Side-chain swaps in a nanobody against a Kribbella DUF2188 domain protein

The surface considered here spans a helix, neighbouring strands and nearby loops of a DUF2188 domain-containing protein from Kribbella. The binder is a 116-residue nanobody. All structures and binding effects described are computed, not measured.

Target sequence: MDDVETYYDDGEWKCRWVNGREPFASGTDMSRLIAQGATVAHWYAVDHIIRDADGAIIERNSYRNAGDCSEPLLDSHRKSATPRRASA

Starting nanobody: QVQLVESGGGLVQPGGRLRLSCAASGFTFSDYLMQWYRQSPGTERELVAAIGTDGRRTDYGDSVKGRFTISRDNAKTTVYLEMNSLKPEDTATYYCSAVSPRGSYWGRGTQVTVSS

Structure prediction before any mutation:
Amino acid sequence: MDDVETYYDDGEWKCRWVNGREPFASGTDMSRLIAQGATVAHWYAVDHIIRDADGAIIERNSYRNAGDCSEPLLDSHRKSATPRRASA
Amino acid sequence: QVQLVESGGGLVQPGGRLRLSCAASGFTFSDYLMQWYRQSPGTERELVAAIGTDGRRTDYGDSVKGRFTISRDNAKTTVYLEMNSLKPEDTATYYCSAVSPRGSYWGRGTQVTVSS
């Protein structure tokens, strides 16, 4: 199962599957492309590799084992984790 | 033959509503995460909304949260974007995208213009 990477190429930040040839997202804002790559990696439960502009890996976030059962399957009726808690 | 065909774009006044559709064929639709992107002249393409394979998990860009709703109908192999309270800033070409480890696909886009 391929991991996702966010990387810099040809003047843009891009996301791709590691074994894929074509990016599935591109843009000039690194933070947005990191967020887009993380969303895809999280939904497919793979690693998200983040590279800097020189191609060096600066971060790897694994969703393969993170919280293993935190996904809202059909385990229980979800009451929502209330992300509206503006706890300081 | 993989196809993603967007429809439902057009000209609307501020405060109006539109519903975009993206009809998909040529792949196992239920295995794909579906997304809507948009791009205005002079800006970068931005993620508008995403929906998981079973239609339960959704994510939205901050600028559209609360106004737009993504949904999918796996039996009709179609993803939707319901747009309410439209603003001039929402003017863009809207693209449908399908993403999985097996590949990714883009539609040709449909134009949405919000103008008074």
């Amino acid at each position: 199962m391929d991991d996702v990477e966010t990387y810099y190429d040809d003047g843009e930040w891009k996301c791709r599957w590691v074994n894929g040839r074509e990016p599935f997202a591109s843009g000039t804002d690194m933070s947005r492309l990191i967020a887009q790559g993380a969303t895809v990696a999280h939904w497919y439960a793979v690693d998200h590799i983040i590279r800097d502009a020189d191609g060096a890996i600066i971060e790897r976030n694994s969703y393969r084992n993170a919280g293993d059962c935190s996904e809202p399957l059909l385990d229980s009726h979800r009451k929502s984790a209330t992300p509206r808690r503006a706890s300081a | 033959q993989v196809q993603l065909v967007e429809s439902g774009g057009g000209l609307v006044q501020p405060g109006g509503r539109l519903r975009l559709s993206c009809a998909a064929s040529g792949f196992t639709f239920s295995d794909y995460l579906m997304q809507w992107y948009r791009q205005s002249p002079g800006t970068e393409r931005e993620l508008v909304a995403a929906i998981g394979t079973d239609g339960r998990r959704t994510d939205y860009g901050d600028s559209v949260k609360g106004r737009f709703t993504i949904s999918r109908d796996n039996a009709k192999t179609t993803v939707y974007l319901e747009m309410n309270s439209l603003k001039p800033e929402d003017t863009a070409t809207y693209y449908c995208s399908a993403v999985s480890p097996r590949g990714s696909y883009w539609g040709r886009g449909t134009q949405v213009t919000v103008s008074s």

Both chains are numbered sequentially, without an antibody numbering scheme, and swapped residues always belong to the binder. Each trial is compared with the parent sequence, the best design so far, which changes only where stated. The starting nanobody cannot be placed reliably on the target.

Trial 1 swaps Leu33 to Asp in CDR1 and Thr58 to Ile in CDR2. According to the structural model, this decreases binding. One site gains a charge and the other loses a hydroxyl, but neither design docks convincingly, so contacts offer no explanation.

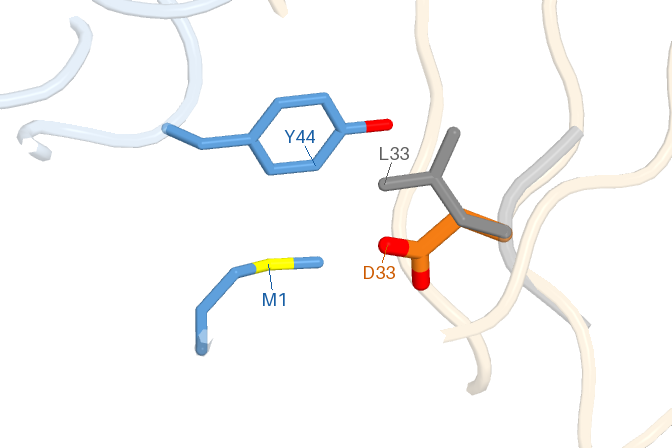
Leu33 to Asp near target Met1 and Tyr44, with the old binder laid onto the new pose, the old side chain gray, the new one orange and target residues blue. Dashes in these pictures mark polar contacts in a single prediction; the text counts only contacts that most of the models share.

In trial 2, a variant with Tyr32 to Arg in CDR1 and Arg57 to His in CDR2 is set against the parent sequence, and its predicted binding is inferior. The placement remains uncertain, leaving the cause unknown.

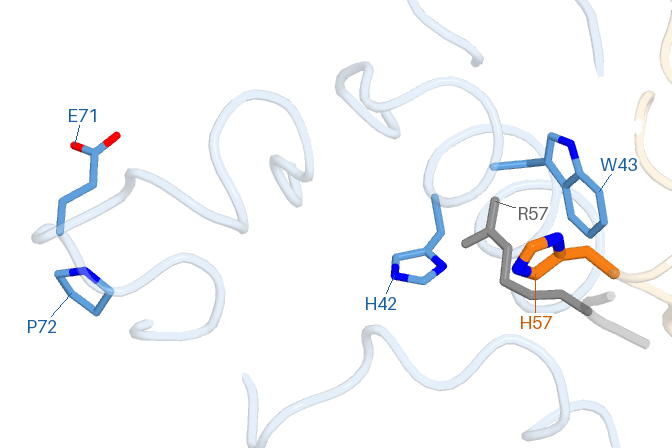
Arg57 to His with target His42, Trp43, Glu71 and Pro72.

Trial 3 swaps Gly52 to Lys in CDR2 and Val99 to Ile in CDR3, and binding would probably be greatly improved. A credible pose emerges. Lys52 lies against target Trp43, while Ile99 packs against target Trp17 and Phe24 and hydrogen-bonds through its backbone to target Tyr44. Both swaps add aliphatic carbon, which plausibly suits these aromatic rings, though their shares cannot be separated. This variant becomes the parent sequence.

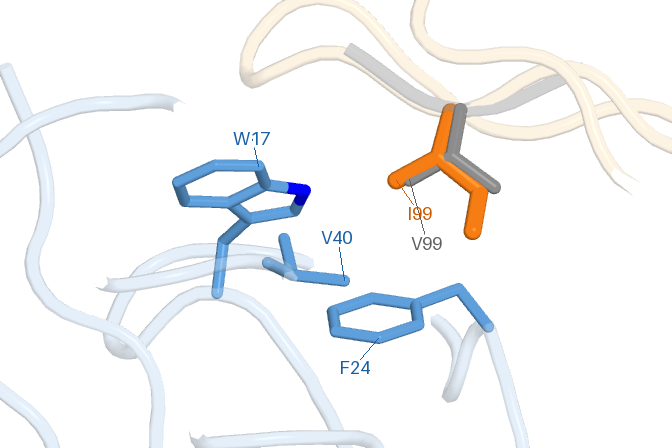
Val99 to Ile with target Trp17, Phe24 and Val40.

Trial 4 introduces Asp31 to Glu and Leu33 to Ile, both in CDR1, giving a variant predicted to be much the stronger binder. Position 33 touches target Val40, Trp43 and Tyr44 before and after, and both positions keep their backbone hydrogen bonds to that tyrosine. These unchanged contacts do not explain the gain, although isoleucine's branching nearer the backbone may fit the helix more snugly. Both swaps are carried forward.

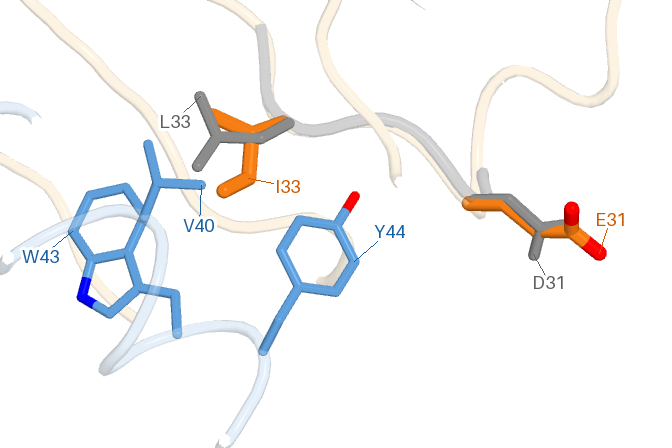
Leu33 to Ile and Asp31 to Glu with target Val40, Trp43 and Tyr44.

Trial 5 tests Glu31 to Val and Arg57 to Thr: a worse binder, by prediction. Val31 retains the backbone bond to target Tyr44. Thr57 still touches target Trp43 but lacks the arginine's hydrogen bond to the backbone of target Cys69, and binder Thr53 loses its packing against target Tyr44. Threonine may be too short to offer a polar contact here.

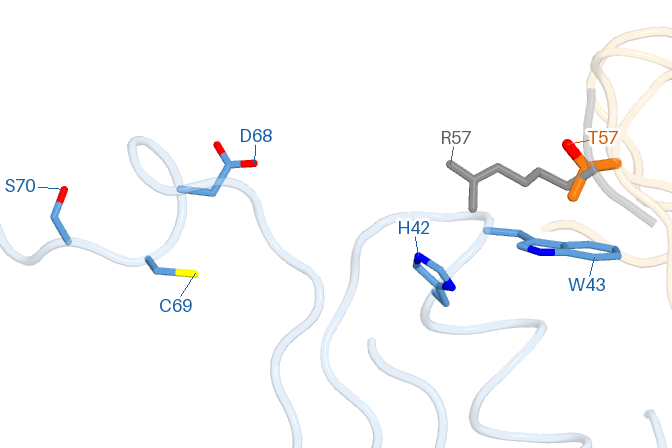
Arg57 to Thr with target His42, Trp43, Asp68, Cys69 and Ser70.

Trial 6 swaps Thr53 to Met and Arg57 to Glu in CDR2, a pair predicted to enhance affinity. Met53 takes over the contact with target Tyr44, using a longer, flexible, nonpolar side chain. Glu57 gives up the bond to target Cys69 but both packs against and hydrogen-bonds to target Trp43, whose indole NH is a natural donor for a carboxylate. Either swap could be responsible, and both enter the parent sequence.

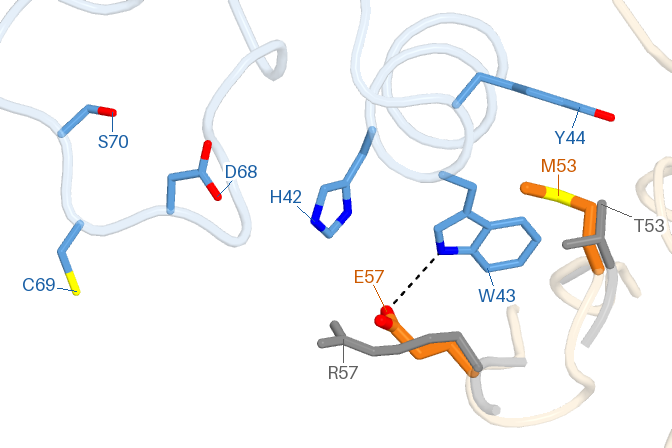
Arg57 to Glu and Thr53 to Met with target His42, Trp43, Tyr44 and Asp68 to Ser70.

Trial 7 swaps Ile33 to Val and Met53 to Arg, which sharply decreases binding in the model. Val33, one carbon shorter, no longer reaches target Val40, and binder Ile99 loses target Trp17. Arg53 still lies against target Tyr44. New hydrogen bonds, from Arg53 to the target Trp43 backbone and from the Val33 backbone to target Tyr44, apparently do not make up for the lost packing.

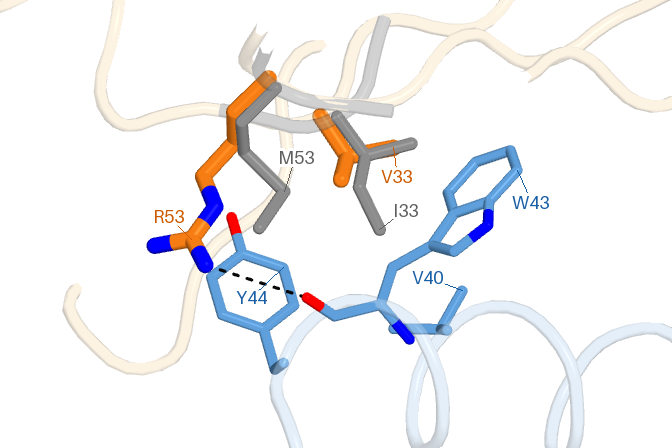
Ile33 to Val and Met53 to Arg with target Val40, Trp43 and Tyr44.

In trial 8, the CDR2 variant with Ala50 to Gly and Lys52 to Phe is compared with the parent sequence, and its computed binding is far inferior. Phe52 keeps the contact with target Trp43, but Gly50 only grazes that ring, and binder Asp59 loses its hydrogen bond to target Thr39. The alanine methyl may fill a small gap, or the rigid phenyl ring may fit less well than lysine.

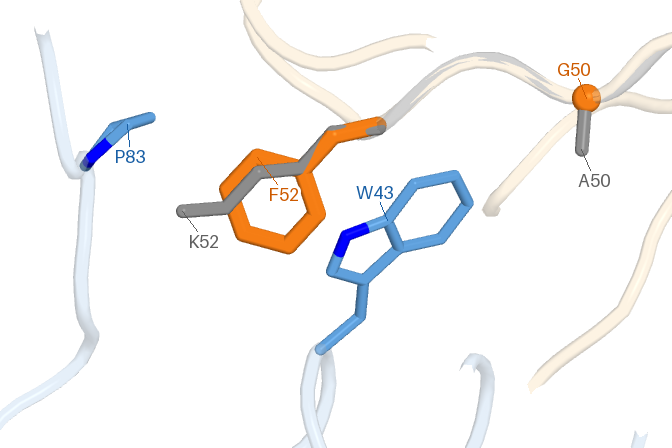
Lys52 to Phe and Ala50 to Gly with target Trp43 and Pro83, the old binder laid onto the new pose.

If Thr58 to Ser and Asp59 to Asn are made in CDR2, as in trial 9, binding is probably about the same. Position 58 has only marginal contact with target Trp43 either way, and Asn59 preserves the hydrogen bond to target Thr39. That bond seems not to need a charge. The parent sequence is retained.

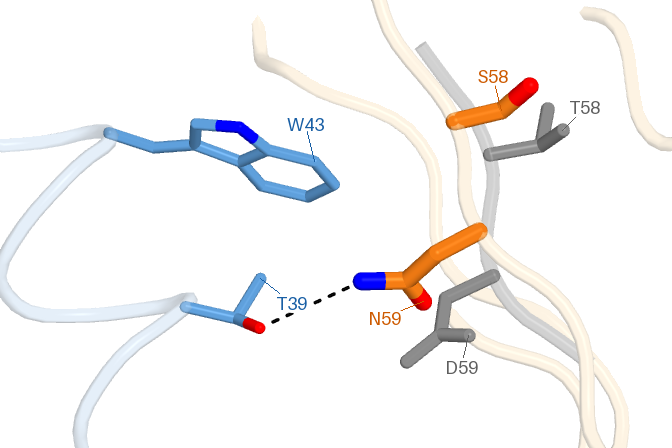
Asp59 to Asn and Thr58 to Ser with target Thr39 and Trp43.

Trial 10 builds Glu57 to Thr and Ile99 to Phe into the parent sequence, and the variant is predicted to be much the weaker binder. It can no longer be placed with confidence. Threonine may fall short of the glutamate's bond to target Trp43, and phenylalanine may crowd the space Ile99 fills beside target Trp17 and Phe24, but neither idea can be checked without a pose.

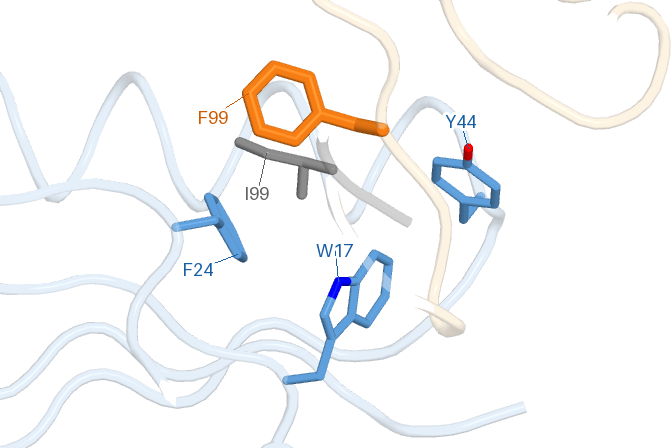
Ile99 to Phe with target Trp17, Phe24 and Tyr44.

Trial 11 tests Ile33 to Tyr with Pro101 to Gly in CDR3: a far worse binder, as modelled. Tyr33 touches the same three helix residues as isoleucine and adds a backbone bond to target Tyr44. Pro101 packs against target Met1, Trp17 and Tyr44, whereas glycine merely brushes the first two. Binder Ser100 and Trp106 gain packing, but the Asp59 bond to target Thr39 breaks. Losing proline's ring plausibly costs both contact surface and loop rigidity, and the bulky tyrosine may also shift the fit.

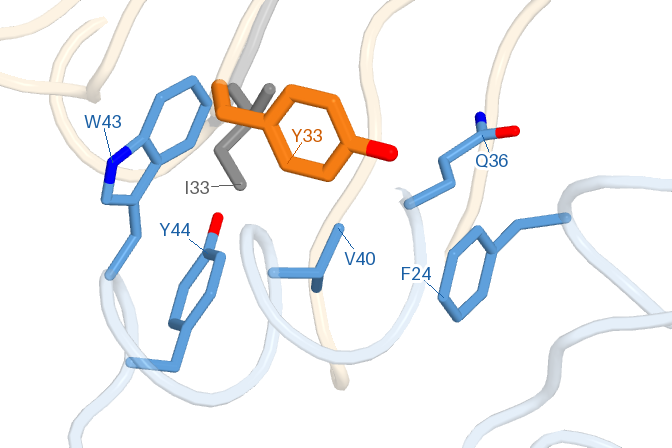
Ile33 to Tyr with target Phe24, Gln36, Val40, Trp43 and Tyr44.

Trial 12 swaps Ser100 to Met and Pro101 to Lys in CDR3, a pair predicted to reduce affinity strongly. Met100 keeps serine's backbone hydrogen bond to target Trp17, but Lys101 replaces proline's packing with only a slight touch on that residue. Binder Ile99 gains target Val40, while binder Glu31 and Asp59 lose their hydrogen bonds. A long side chain seems a poor substitute for the compact ring.

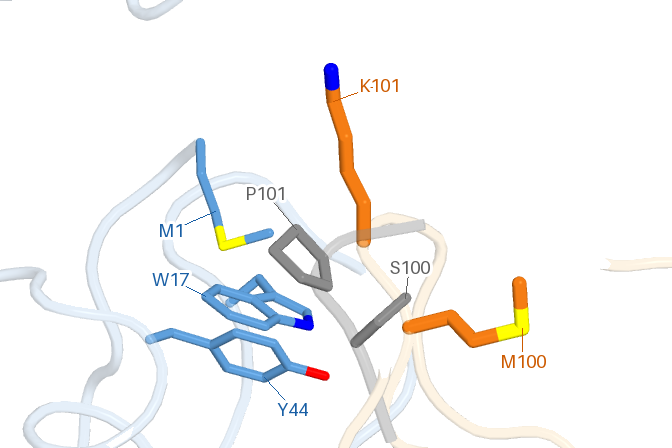
Pro101 to Lys and Ser100 to Met with target Met1, Trp17 and Tyr44.

Trial 13 reverts Lys52 to Gly and Met53 to Thr, which decreases binding according to the model. Thr53 still packs against target Tyr44, but Gly52 scarcely reaches target Trp43. This is consistent with lysine's carbon chain usefully covering the indole, although methionine may contribute too.

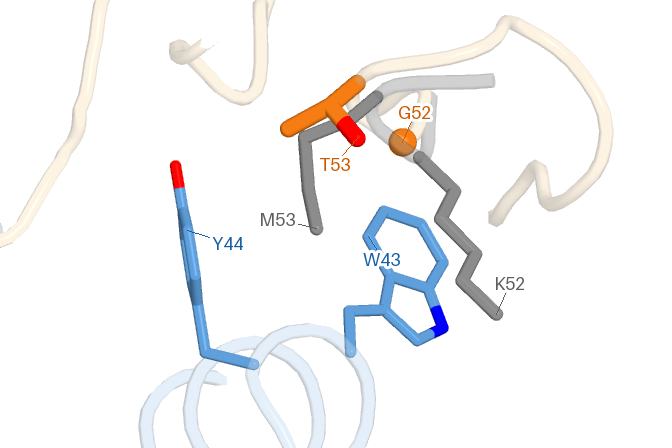
Met53 to Thr and Lys52 to Gly with target Trp43 and Tyr44.

In trial 14, the variant with Ile51 to Asp in CDR2 and Ser100 to Arg is set against the parent sequence, and its predicted binding is far inferior. No reliable pose remains, so the Ser100 backbone bond to target Trp17 has no clear counterpart. Ile51 hardly contacts target Trp43, but this position usually faces a nanobody's core, where a charge could disturb the loop.

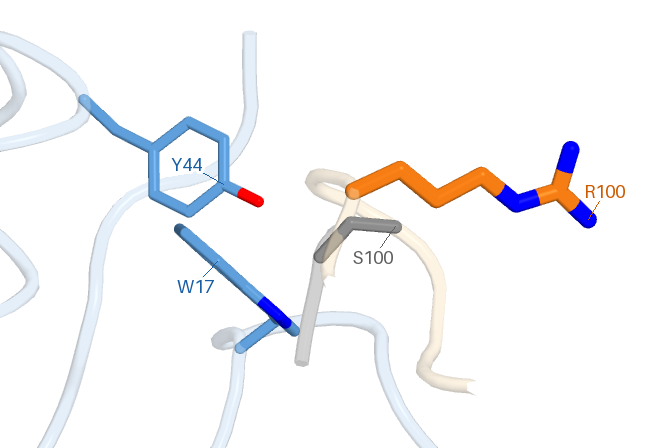
Ser100 to Arg with target Trp17 and Tyr44.

With Tyr32 to Ile and Ser100 to Gln, in trial 15, binding would probably be severely compromised. Locally little changes: position 32 still skims target Tyr44, and Gln100 keeps the backbone bond to target Trp17. Elsewhere, binder Glu31 loses its bond to target Tyr44 and framework Glu44 its bonds to target Thr28, while binder Gln35 and Ile99 gain contacts. The pattern suggests a shift across the interface.

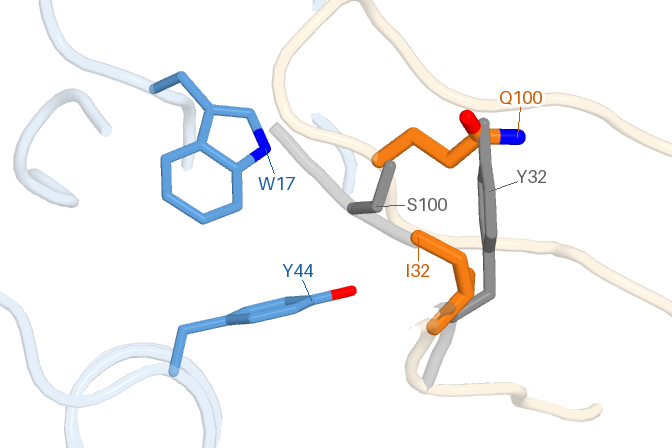
Ser100 to Gln and Tyr32 to Ile with target Trp17 and Tyr44.

Trial 16 introduces Glu31 to Asp, with Ser104 to Glu in CDR3, and the variant is expected to be the weaker binder. Asp31 keeps the backbone bond to target Tyr44, and Glu104 packs against target Phe24, which serine hardly reaches. These contacts do not explain the decline, though repulsion from nearby target Glu22 is conceivable.

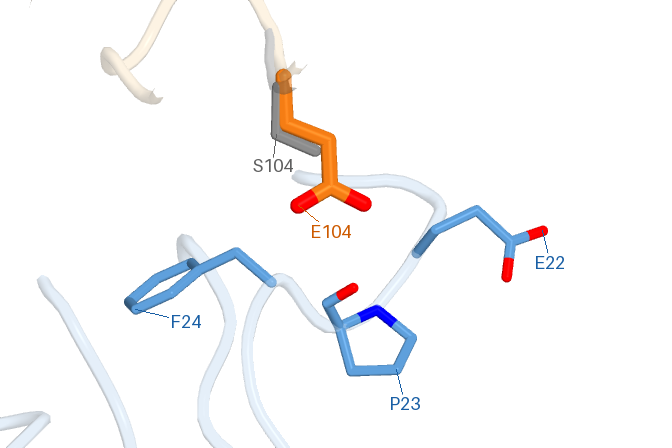
Ser104 to Glu with target Glu22, Pro23 and Phe24.

Trial 17 tests Ile33 to Val and Thr58 to Lys: a worse binder, by computation. Position 58 stays peripheral. As in trial 7, Val33 gains a backbone bond but misses target Val40, and binder Ile99 loses target Trp17, here picking up target Val40. Binder Tyr37 bonds to the target Phe24 backbone, and the Asp59 bond is lost. The recurrence suggests that isoleucine's extra carbon helps hold the aliphatic contacts in register.

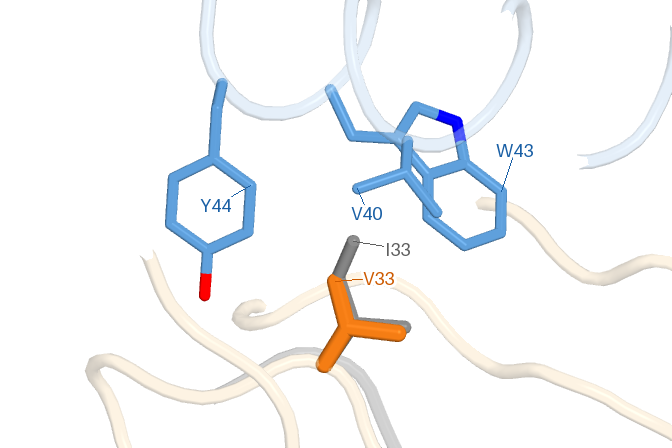
Ile33 to Val with target Val40, Trp43 and Tyr44.

Trial 18 swaps Ile33 to Ala and Ser100 to Arg, a pair predicted to reduce affinity. Ala33 behaves like valine, gaining a backbone bond to target Tyr44 while ceding target Val40 to binder Ile99. Arg100 keeps the backbone bond to target Trp17, but binder Glu31, Glu44 and Asp59 each lose a hydrogen bond. Because a pose survives, Arg100 alone is unlikely to explain its disappearance in trial 14.

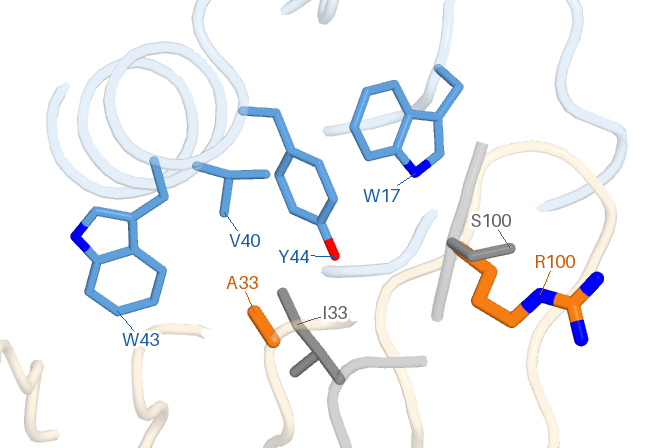
Ile33 to Ala and Ser100 to Arg with target Trp17, Val40, Trp43 and Tyr44.

Trial 19 swaps Glu31 to Met and Ser100 to Tyr, which greatly decreases modelled binding. Met31 loses the backbone bond to target Tyr44. Tyr100 keeps its bond to target Trp17, but neighbouring Pro101 stops packing against both residues, and the Asp59 bond breaks. Binder Gln35, Tyr37 and Ile99 gain contacts without rescuing the result. Bulk at position 100 may displace CDR3.

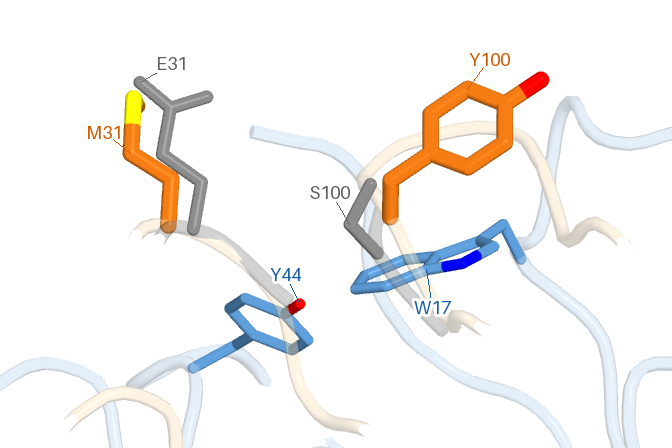
Ser100 to Tyr and Glu31 to Met with target Trp17 and Tyr44.

The best design overall comes from trial 6. It carries Glu31, Ile33, Lys52, Met53, Glu57 and Ile99, has a confidently modelled interface and is predicted to bind far better than the start.

Final nanobody: QVQLVESGGGLVQPGGRLRLSCAASGFTFSEYIMQWYRQSPGTERELVAAIKMDGRETDYGDSVKGRFTISRDNAKTTVYLEMNSLKPEDTATYYCSAISPRGSYWGRGTQVTVSS

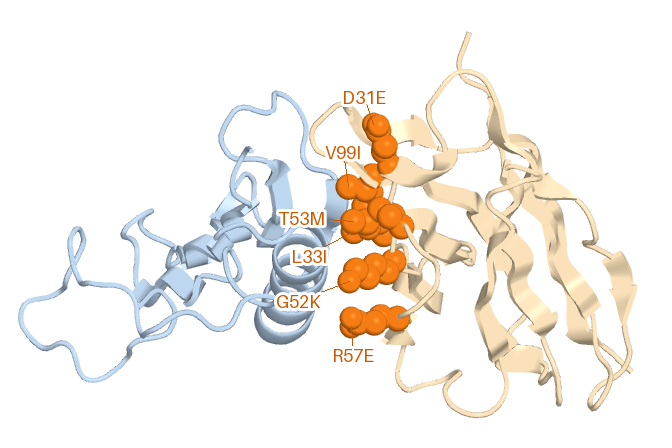
The whole final complex, with the target pale blue, the binder pale orange and side chains that differ from the start as orange spheres.

The predictions favor closely fitted aliphatic side chains against the target's aromatic residues. On the helix, they favor binder Ile33 across target Val40, Trp43 and Tyr44, with Met53 beside the tyrosine and Ala50, Lys52 and a hydrogen-bonding Glu57 around the tryptophan. In CDR3, they favor Ile99 against target Trp17 and Phe24, a small serine at 100, and Pro101 against target Met1, Trp17 and Tyr44.

Polar contacts complete the modelled interface. The backbones of binder Glu31 and Ile99 bond to target Tyr44, and either Asp or Asn at binder position 59 bonds to target Thr39. In the framework, Tyr37 and Leu47 meet target Gln36, and Glu44 bonds to target Thr28 despite lying near the like charge of target Glu12.

The predictions disfavor smaller or aromatic residues at binder position 33, glycine at 50 or 52, aspartate at 51, threonine at 57, phenylalanine at 99, larger residues at 100 and loss of Pro101. Added hydrogen bonds appear to be poor compensation for disturbed packing. Because every trial changes two residues, each of these preferences remains an inference.